The target is the R subunit of a bacterial type I restriction enzyme.

Target sequence: MVARNPTRTDFLERFQKLIDGYNNGSQNIEAFFNALMRLAEELSEEEQKAIREGLNEEEKALFDILTKPEPELTEKEIEQVKAVARSLLQTLKDEKLVLDWTKKEQARGAVRQVIEVMLDQGLPDAYDEETFYRKCDGLYRHVFDAYQGGPQGIYEAA

Starting minibinder sequence: MKTIKELVKEAVDETEEEIADTIKMNDGNFEVLESNLLSMVIQYSEEAPDRVIKKYEEQLEEQ

In silico complex, binder last:
Amino acid sequence: MVARNPTRTDFLERFQKLIDGYNNGSQNIEAFFNALMRLAEELSEEEQKAIREGLNEEEKALFDILTKPEPELTEKEIEQVKAVARSLLQTLKDEKLVLDWTKKEQARGAVRQVIEVMLDQGLPDAYDEETFYRKCDGLYRHVFDAYQGGPQGIYEAA
Amino acid sequence: MKTIKELVKEAVDETEEEIADTIKMNDGNFEVLESNLLSMVIQYSEEAPDRVIKKYEEQLEEQ
């Protein structure tokens, strides 16, 4: 009887409403957090697991570079790295992976800078300085190879 | 020595700070915000009670 799983459209509209309320100042962070928890509790256990574990193919590629073979991460740190992978990929696609960016020195520099800035802001302390820059290099090489044609890269209609 | 209630508040405050930072970092990217914020609150719901209990037990060892 009670709808435990509203349609995706209804769920997304409620989520958007919460974000808008926080951003325009009509909800404080405490009220926002409580409302977000209640919204998440409406999801089935299977849906909650899919959200926590879910990375699309492109995000997983970044995540794997960031986490393998090192460093060792706690479960909380793993979730932080997933969040960074999601955020970084979208920022690159929206702002930096312009047409033919691999052929333009300034565009390549902008991609490198975004990688370094967002990793510095989002990665947990488990990444020491040497590991941090190694991961930045690995991500840059992957992005260079996978996204030469722009934001769709080798993945196409994703 | 912090009470259980105080430790719960700290866990809540830490999570709230992470949420605020995530919103700031991903401003305008609604799909990423959905994924990151839901993942964070689901993780909090699964792990916070054990985190609080562990911190409380560590305090007893320090006495």

Every structure and binding outcome described here comes from prediction rather than measurement.

The first candidate combines F30E and N36Q, both in the binder's second helix. In the starting design, which serves as the first parent sequence, F30 rests against target F15, Q16 and I19. N36 hydrogen-bonds to target R86 and S87 and to the backbone of A83. If the binder takes on both mutations, its engagement with the target will likely be severely impaired. No reliable bound arrangement emerges. Glutamate puts a charge against a largely nonpolar patch, while glutamine may carry its amide beyond the partners that asparagine reaches. Either change could be responsible.

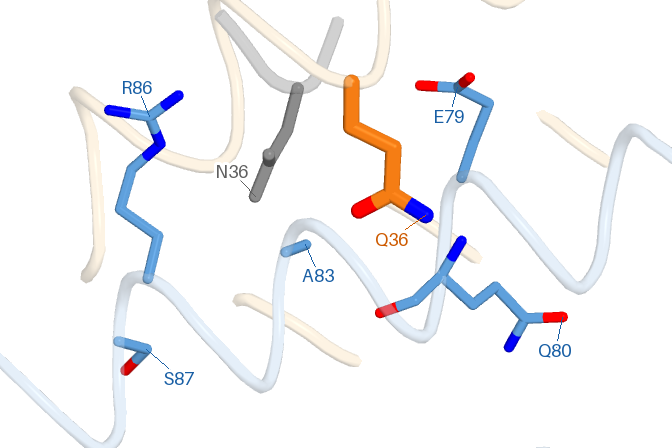
N36Q is shown with target E79, Q80, A83, R86 and S87, with the old side chain in gray, the new one in orange and the target residues in blue. The close-ups each come from a single predicted structure, whose polar contacts are dashed; some don't hold up in repeat predictions, and the text doesn't count them.

Q43F lies farther along the same helix. The glutamine sits against target R52, K76 and E79 and donates a hydrogen bond to the backbone of E75. Applied to the parent sequence, Q43F strongly disfavors binding in the prediction. The binder can no longer be placed with confidence. A phenyl ring cannot replace the hydrogen bond, and its rigid, nonpolar bulk probably fits poorly among these charged neighbors.

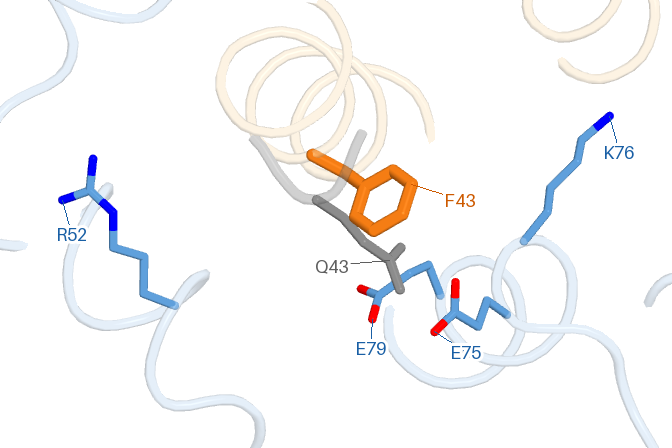
Q43F is shown with target R52, E75, K76 and E79.

The next candidate pairs N29L with F30S. Binder N29, in the loop between the helices, touches target Q90, while F30 covers target F15, Q16 and I19. With both mutations applied, binding is presumably much reduced. The complex is too uncertain for new contacts to be assigned. Serine would leave much of the nonpolar patch uncovered, and leucine would bring a hydrocarbon to a polar edge. Both polar replacements of F30 have now fared badly, although each comes with another mutation that may share the blame.

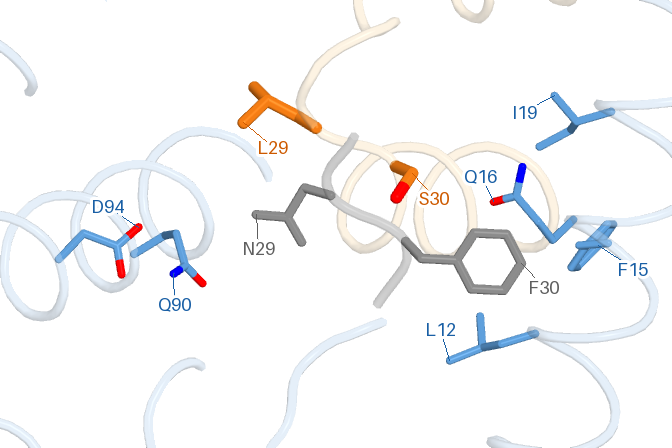
F30S and N29L are shown with target L12, F15, Q16, I19, Q90 and D94.

L33H changes a second-helix leucine that leans on target I19. Carrying this mutation, the binder is predicted to bind far worse than the parent sequence. It finds no well-defined position on the target. Leucine against isoleucine is a simple hydrophobic match, and the flat, polar imidazole would probably have to shed water here without gaining a hydrogen bond in return.

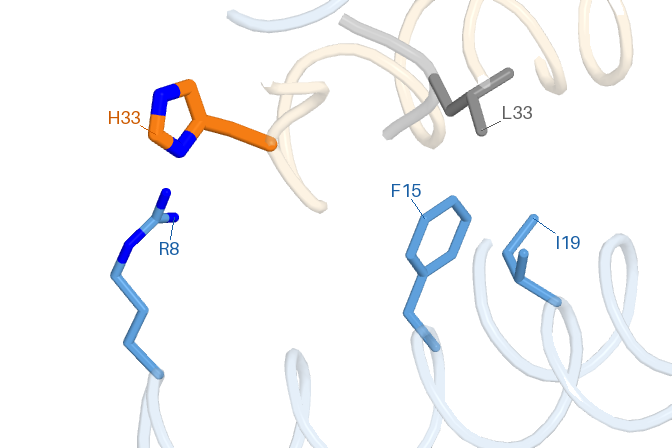
L33H is shown with target R8, F15 and I19, with the variant laid onto the parent's pose.

S35V replaces a small polar residue of the second helix that lies against target R86. If the binder takes on S35V, its engagement with the target will likely be enhanced. Valine keeps the contact with R86, and binder L37 now also meets target L36. Although arginine ends in a charge, its stem is hydrocarbon, and valine may cover that stem better than serine does. The added contact nearby suggests that the helix also settles a little differently. S35V passes into the parent sequence.

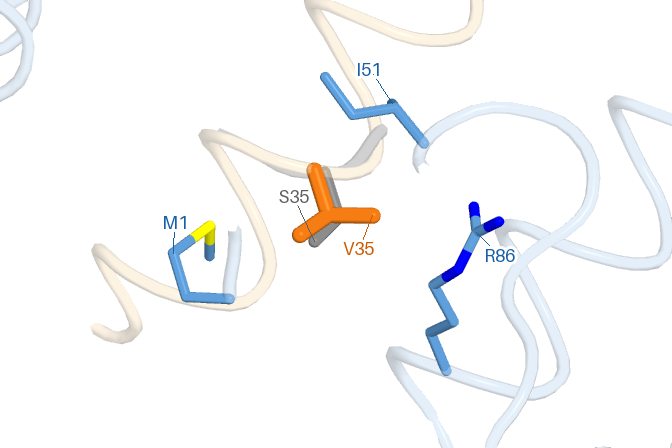
S35V is shown with target M1, I51 and R86.

E47L alters a second-helix glutamate in mixed surroundings: it forms a salt bridge with target R52 but lies near the like charge of target E75. Applied to the new parent sequence, the mutation is expected to disfavor binding heavily. No dependable model of the complex results. Leucine removes attraction and repulsion together, so the outcome suggests that the bridge to R52 is worth more than relief from E75.

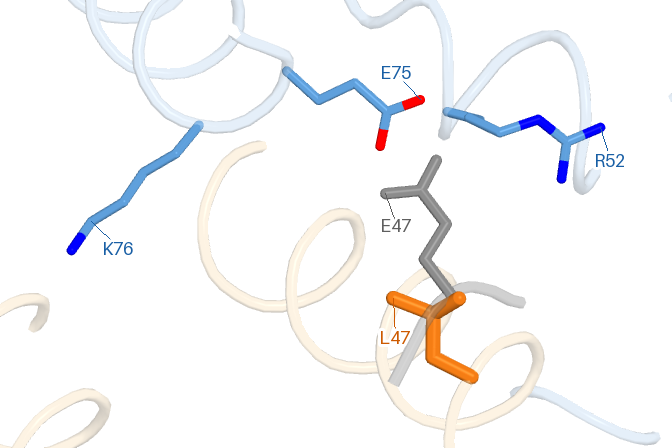
E47L is shown with target R52, E75 and K76.

F30I returns to the start of the second helix, where the parent's phenylalanine now contacts target F15 and Q16. With F30I applied, binding is presumably enhanced. Isoleucine retains both neighbors and adds target L12. Elsewhere, binder E31 also reaches L12, and binder I23 meets target I19. The site evidently does not require an aromatic ring, and a more compact branched hydrocarbon may let the surrounding surfaces close together. F30I joins S35V in the parent sequence.

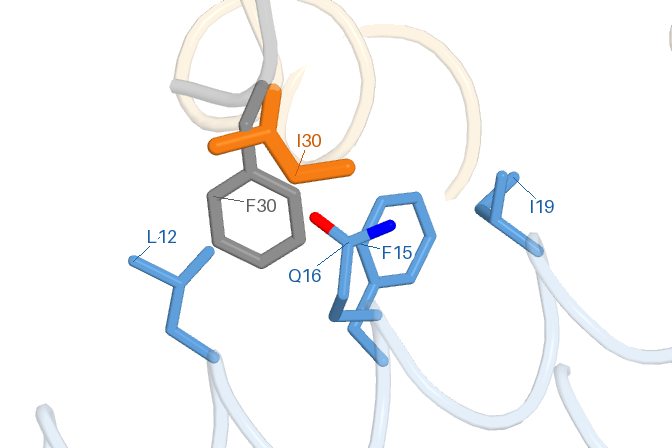
F30I is shown with target L12, F15, Q16 and I19.

D27G removes the side chain of a loop aspartate that has no lasting contact with the target. Carrying D27G, the binder is computed to bind far worse than the parent sequence. Its placement becomes uncertain, and no lost contact of the aspartate explains why. Glycine allows the backbone much more freedom, so a change in the loop's shape or mobility is one possibility.

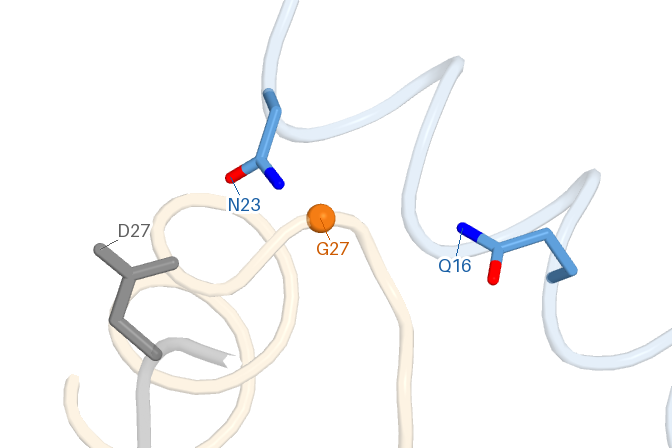
D27G is shown with target Q16 and N23, with the variant superimposed on the parent's pose.

Another candidate combines N26T and I30K. Binder N26 hydrogen-bonds from the loop to target S87, and I30 nestles among target L12, F15 and Q16. If the binder takes on this pair, its engagement will likely be greatly impaired. The prediction offers no trustworthy bound structure. Threonine may be too short to keep the bond to S87, and lysine brings a charge to a patch that accommodates hydrocarbon. The two effects cannot be separated here.

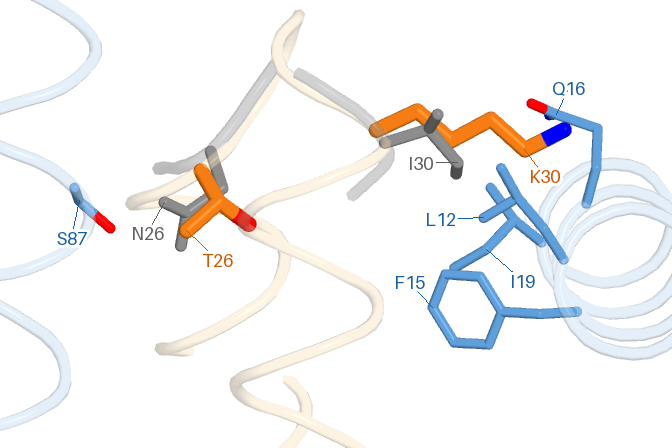
I30K and N26T are shown with target L12, F15, Q16, I19 and S87, with the variant laid onto the parent's pose.

S39Y enlarges a second-helix serine that hydrogen-bonds to target E79. Applied to the parent sequence, it is predicted to disfavor binding strongly. Tyrosine still bonds to E79 and also presses against target I51, R52 and R86. Toward the loop, however, binder N29 loses a hydrogen bond to target D94, and binder I30 and E31 part from target L12. The large ring may prop the helix out of its preferred seat. More contact at one residue need not mean a better interface overall.

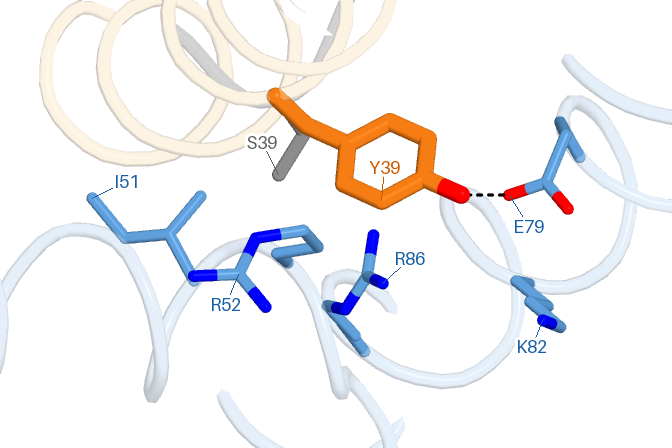
S39Y is shown with target I51, R52, E79, K82 and R86.

E14A moves to the binder's first helix, where the glutamate forms a salt bridge with target K76. With E14A applied, binding is presumably reduced. Alanine makes no persistent contact with the target. Because alanine generally suits a helix well, the lost charge pairing is a more plausible cause than damage to the fold.

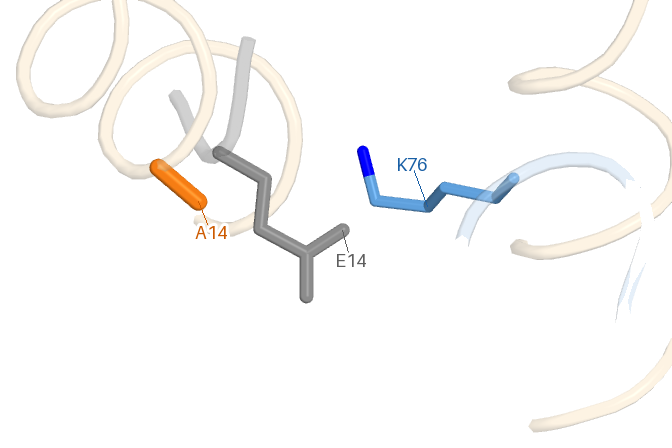
E14A is shown with target K76.

The next candidate joins A11E, in the first helix, with the loop mutation D27G. Neither original residue touches the target consistently. Carrying both mutations, the binder is expected to bind far better than the parent sequence. E11 forms a salt bridge with target K76 and G27 just grazes target T91, while binder N29 gives up its hydrogen bond to target D94. D27G alone fares badly in this same parent, so the reversal points to A11E, probably through added negative charge around K76. A11E is not tried alone, however, and whether glycine helps or is merely tolerated in its company remains open. Both mutations enter the parent sequence.

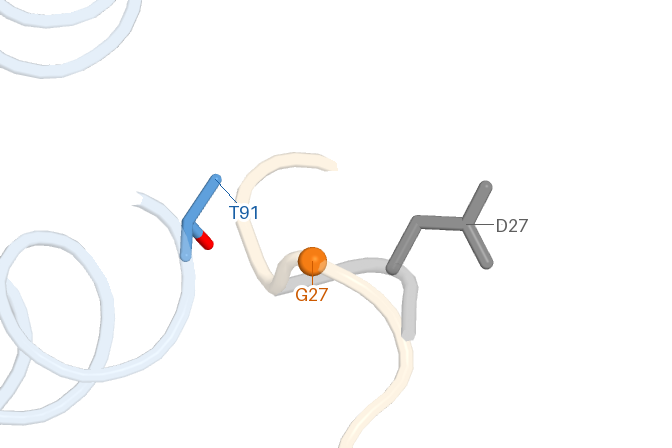
D27G is shown with target T91, with the previous binder laid onto the new pose.

L37F changes a second-helix leucine lodged among target F15, F32 and L36. If the binder takes on L37F, its engagement with the target will likely be sharply impaired. No convincing docked arrangement remains. Both side chains are hydrophobic, so shape is the probable difficulty: a broad, rigid ring may not fit the space that leucine fills.

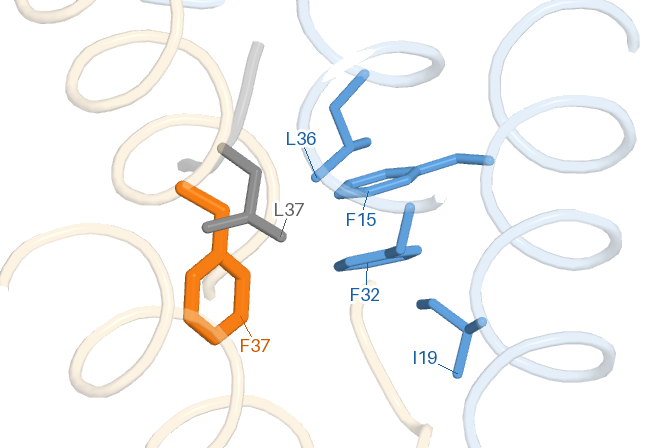
L37F is shown with target F15, I19, F32 and L36.

E14F places an aromatic residue where the first-helix glutamate still pairs with target K76. Applied to the parent sequence, it greatly disfavors modelled binding. The binder's position on the target becomes unreliable. As with alanine, the salt bridge is forfeited, and the ring may additionally crowd a polar region. Together, the two substitutions suggest that this position needs its acidic group.

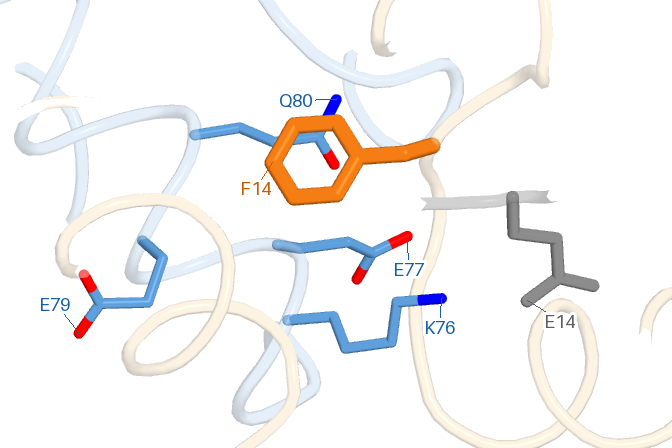
E14F is shown with target K76, E77, E79 and Q80, with the variant superimposed on the parent's pose.

Y44F removes the hydroxyl from a second-helix tyrosine that lies against target F33 and M37. With Y44F applied, binding is presumably maintained at about the same level. Phenylalanine keeps the same neighbors, which suggests that the ring does the work and the hydroxyl adds little. The parent sequence retains tyrosine.

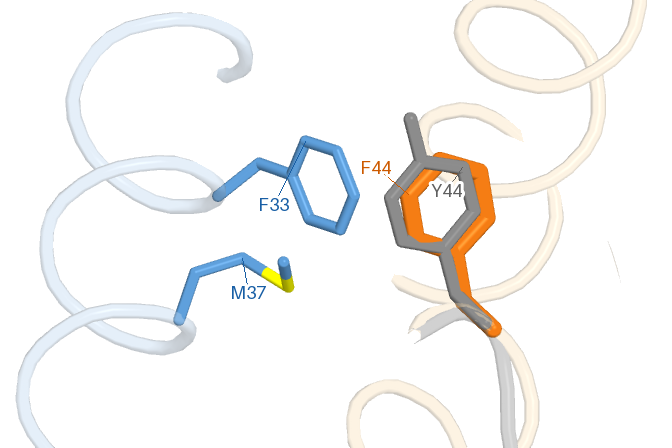
Y44F is shown with target F33 and M37.

N36A shortens the second-helix asparagine that fits against target A83 and R86 and hydrogen-bonds to R86, S87 and the A83 backbone. Carrying N36A, the binder is predicted to bind far worse than the parent sequence. Alanine only brushes A83. The loss extends further: binder M25 leaves target V84 and Q121, and binder N26 no longer bonds to target S87. The asparagine appears to anchor this whole region. The earlier N36Q candidate is consistent with a need for its exact length, though F30E confounds that comparison.

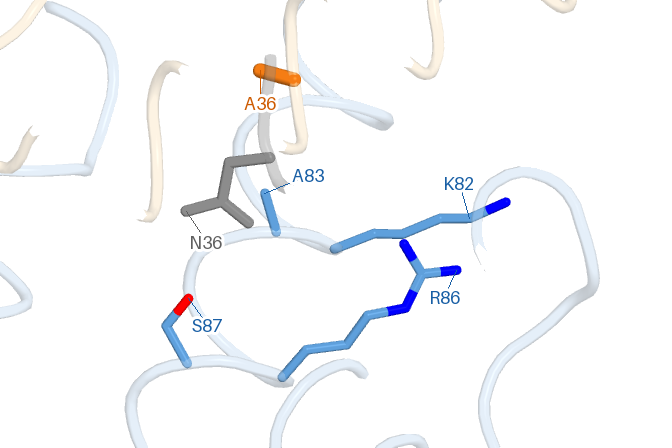
N36A is shown with target K82, A83, R86 and S87.

The best design overall carries A11E, D27G, F30I and S35V. Its interface is modelled with confidence, and it is predicted to bind far better than the starting design.

Final sequence: MKTIKELVKEEVDETEEEIADTIKMNGGNIEVLEVNLLSMVIQYSEEAPDRVIKKYEEQLEEQ

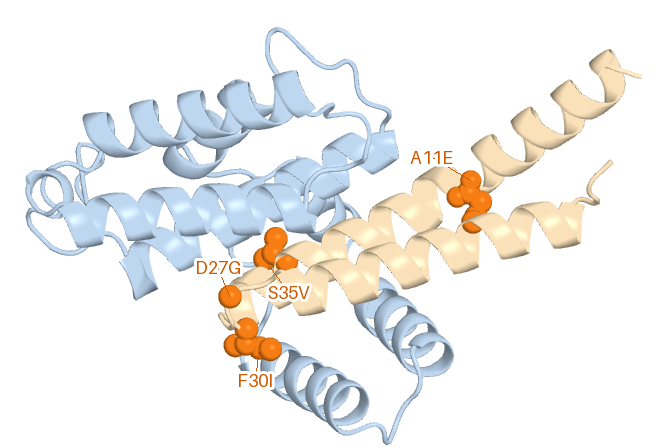
The whole final complex is shown with the target in pale blue, the binder in pale orange and the side chains that differ from the start as orange spheres.

Against this target, the predictions favor closely fitted hydrophobic side chains along the binder's second helix. Isoleucine at 30 and leucines at 33 and 37 suit the surface formed by target L12, F15, I19, F32 and L36. Valine at 35 suits target R86, and either tyrosine or phenylalanine at 44 serves against target F33 and M37. Binder I19, I23, L38, V41 and I42 extend this packing, although no candidate varies them.

Around that nonpolar surface, the predictions favor specific polar partners: glutamates at binder positions 11 and 14 facing target K76, glutamate at 47 facing target R52, asparagine at 36 for target A83, R86 and S87, and a small serine at 39 and a glutamine at 43 near target E79. They disfavor removing those charges or hydrogen bonds, bringing polar or charged groups onto the hydrophobic patch, and placing bulky rings at 14, 37, 39 or 43. Loop changes depend on context, since glycine at 27 is favored only in the company of glutamate at 11.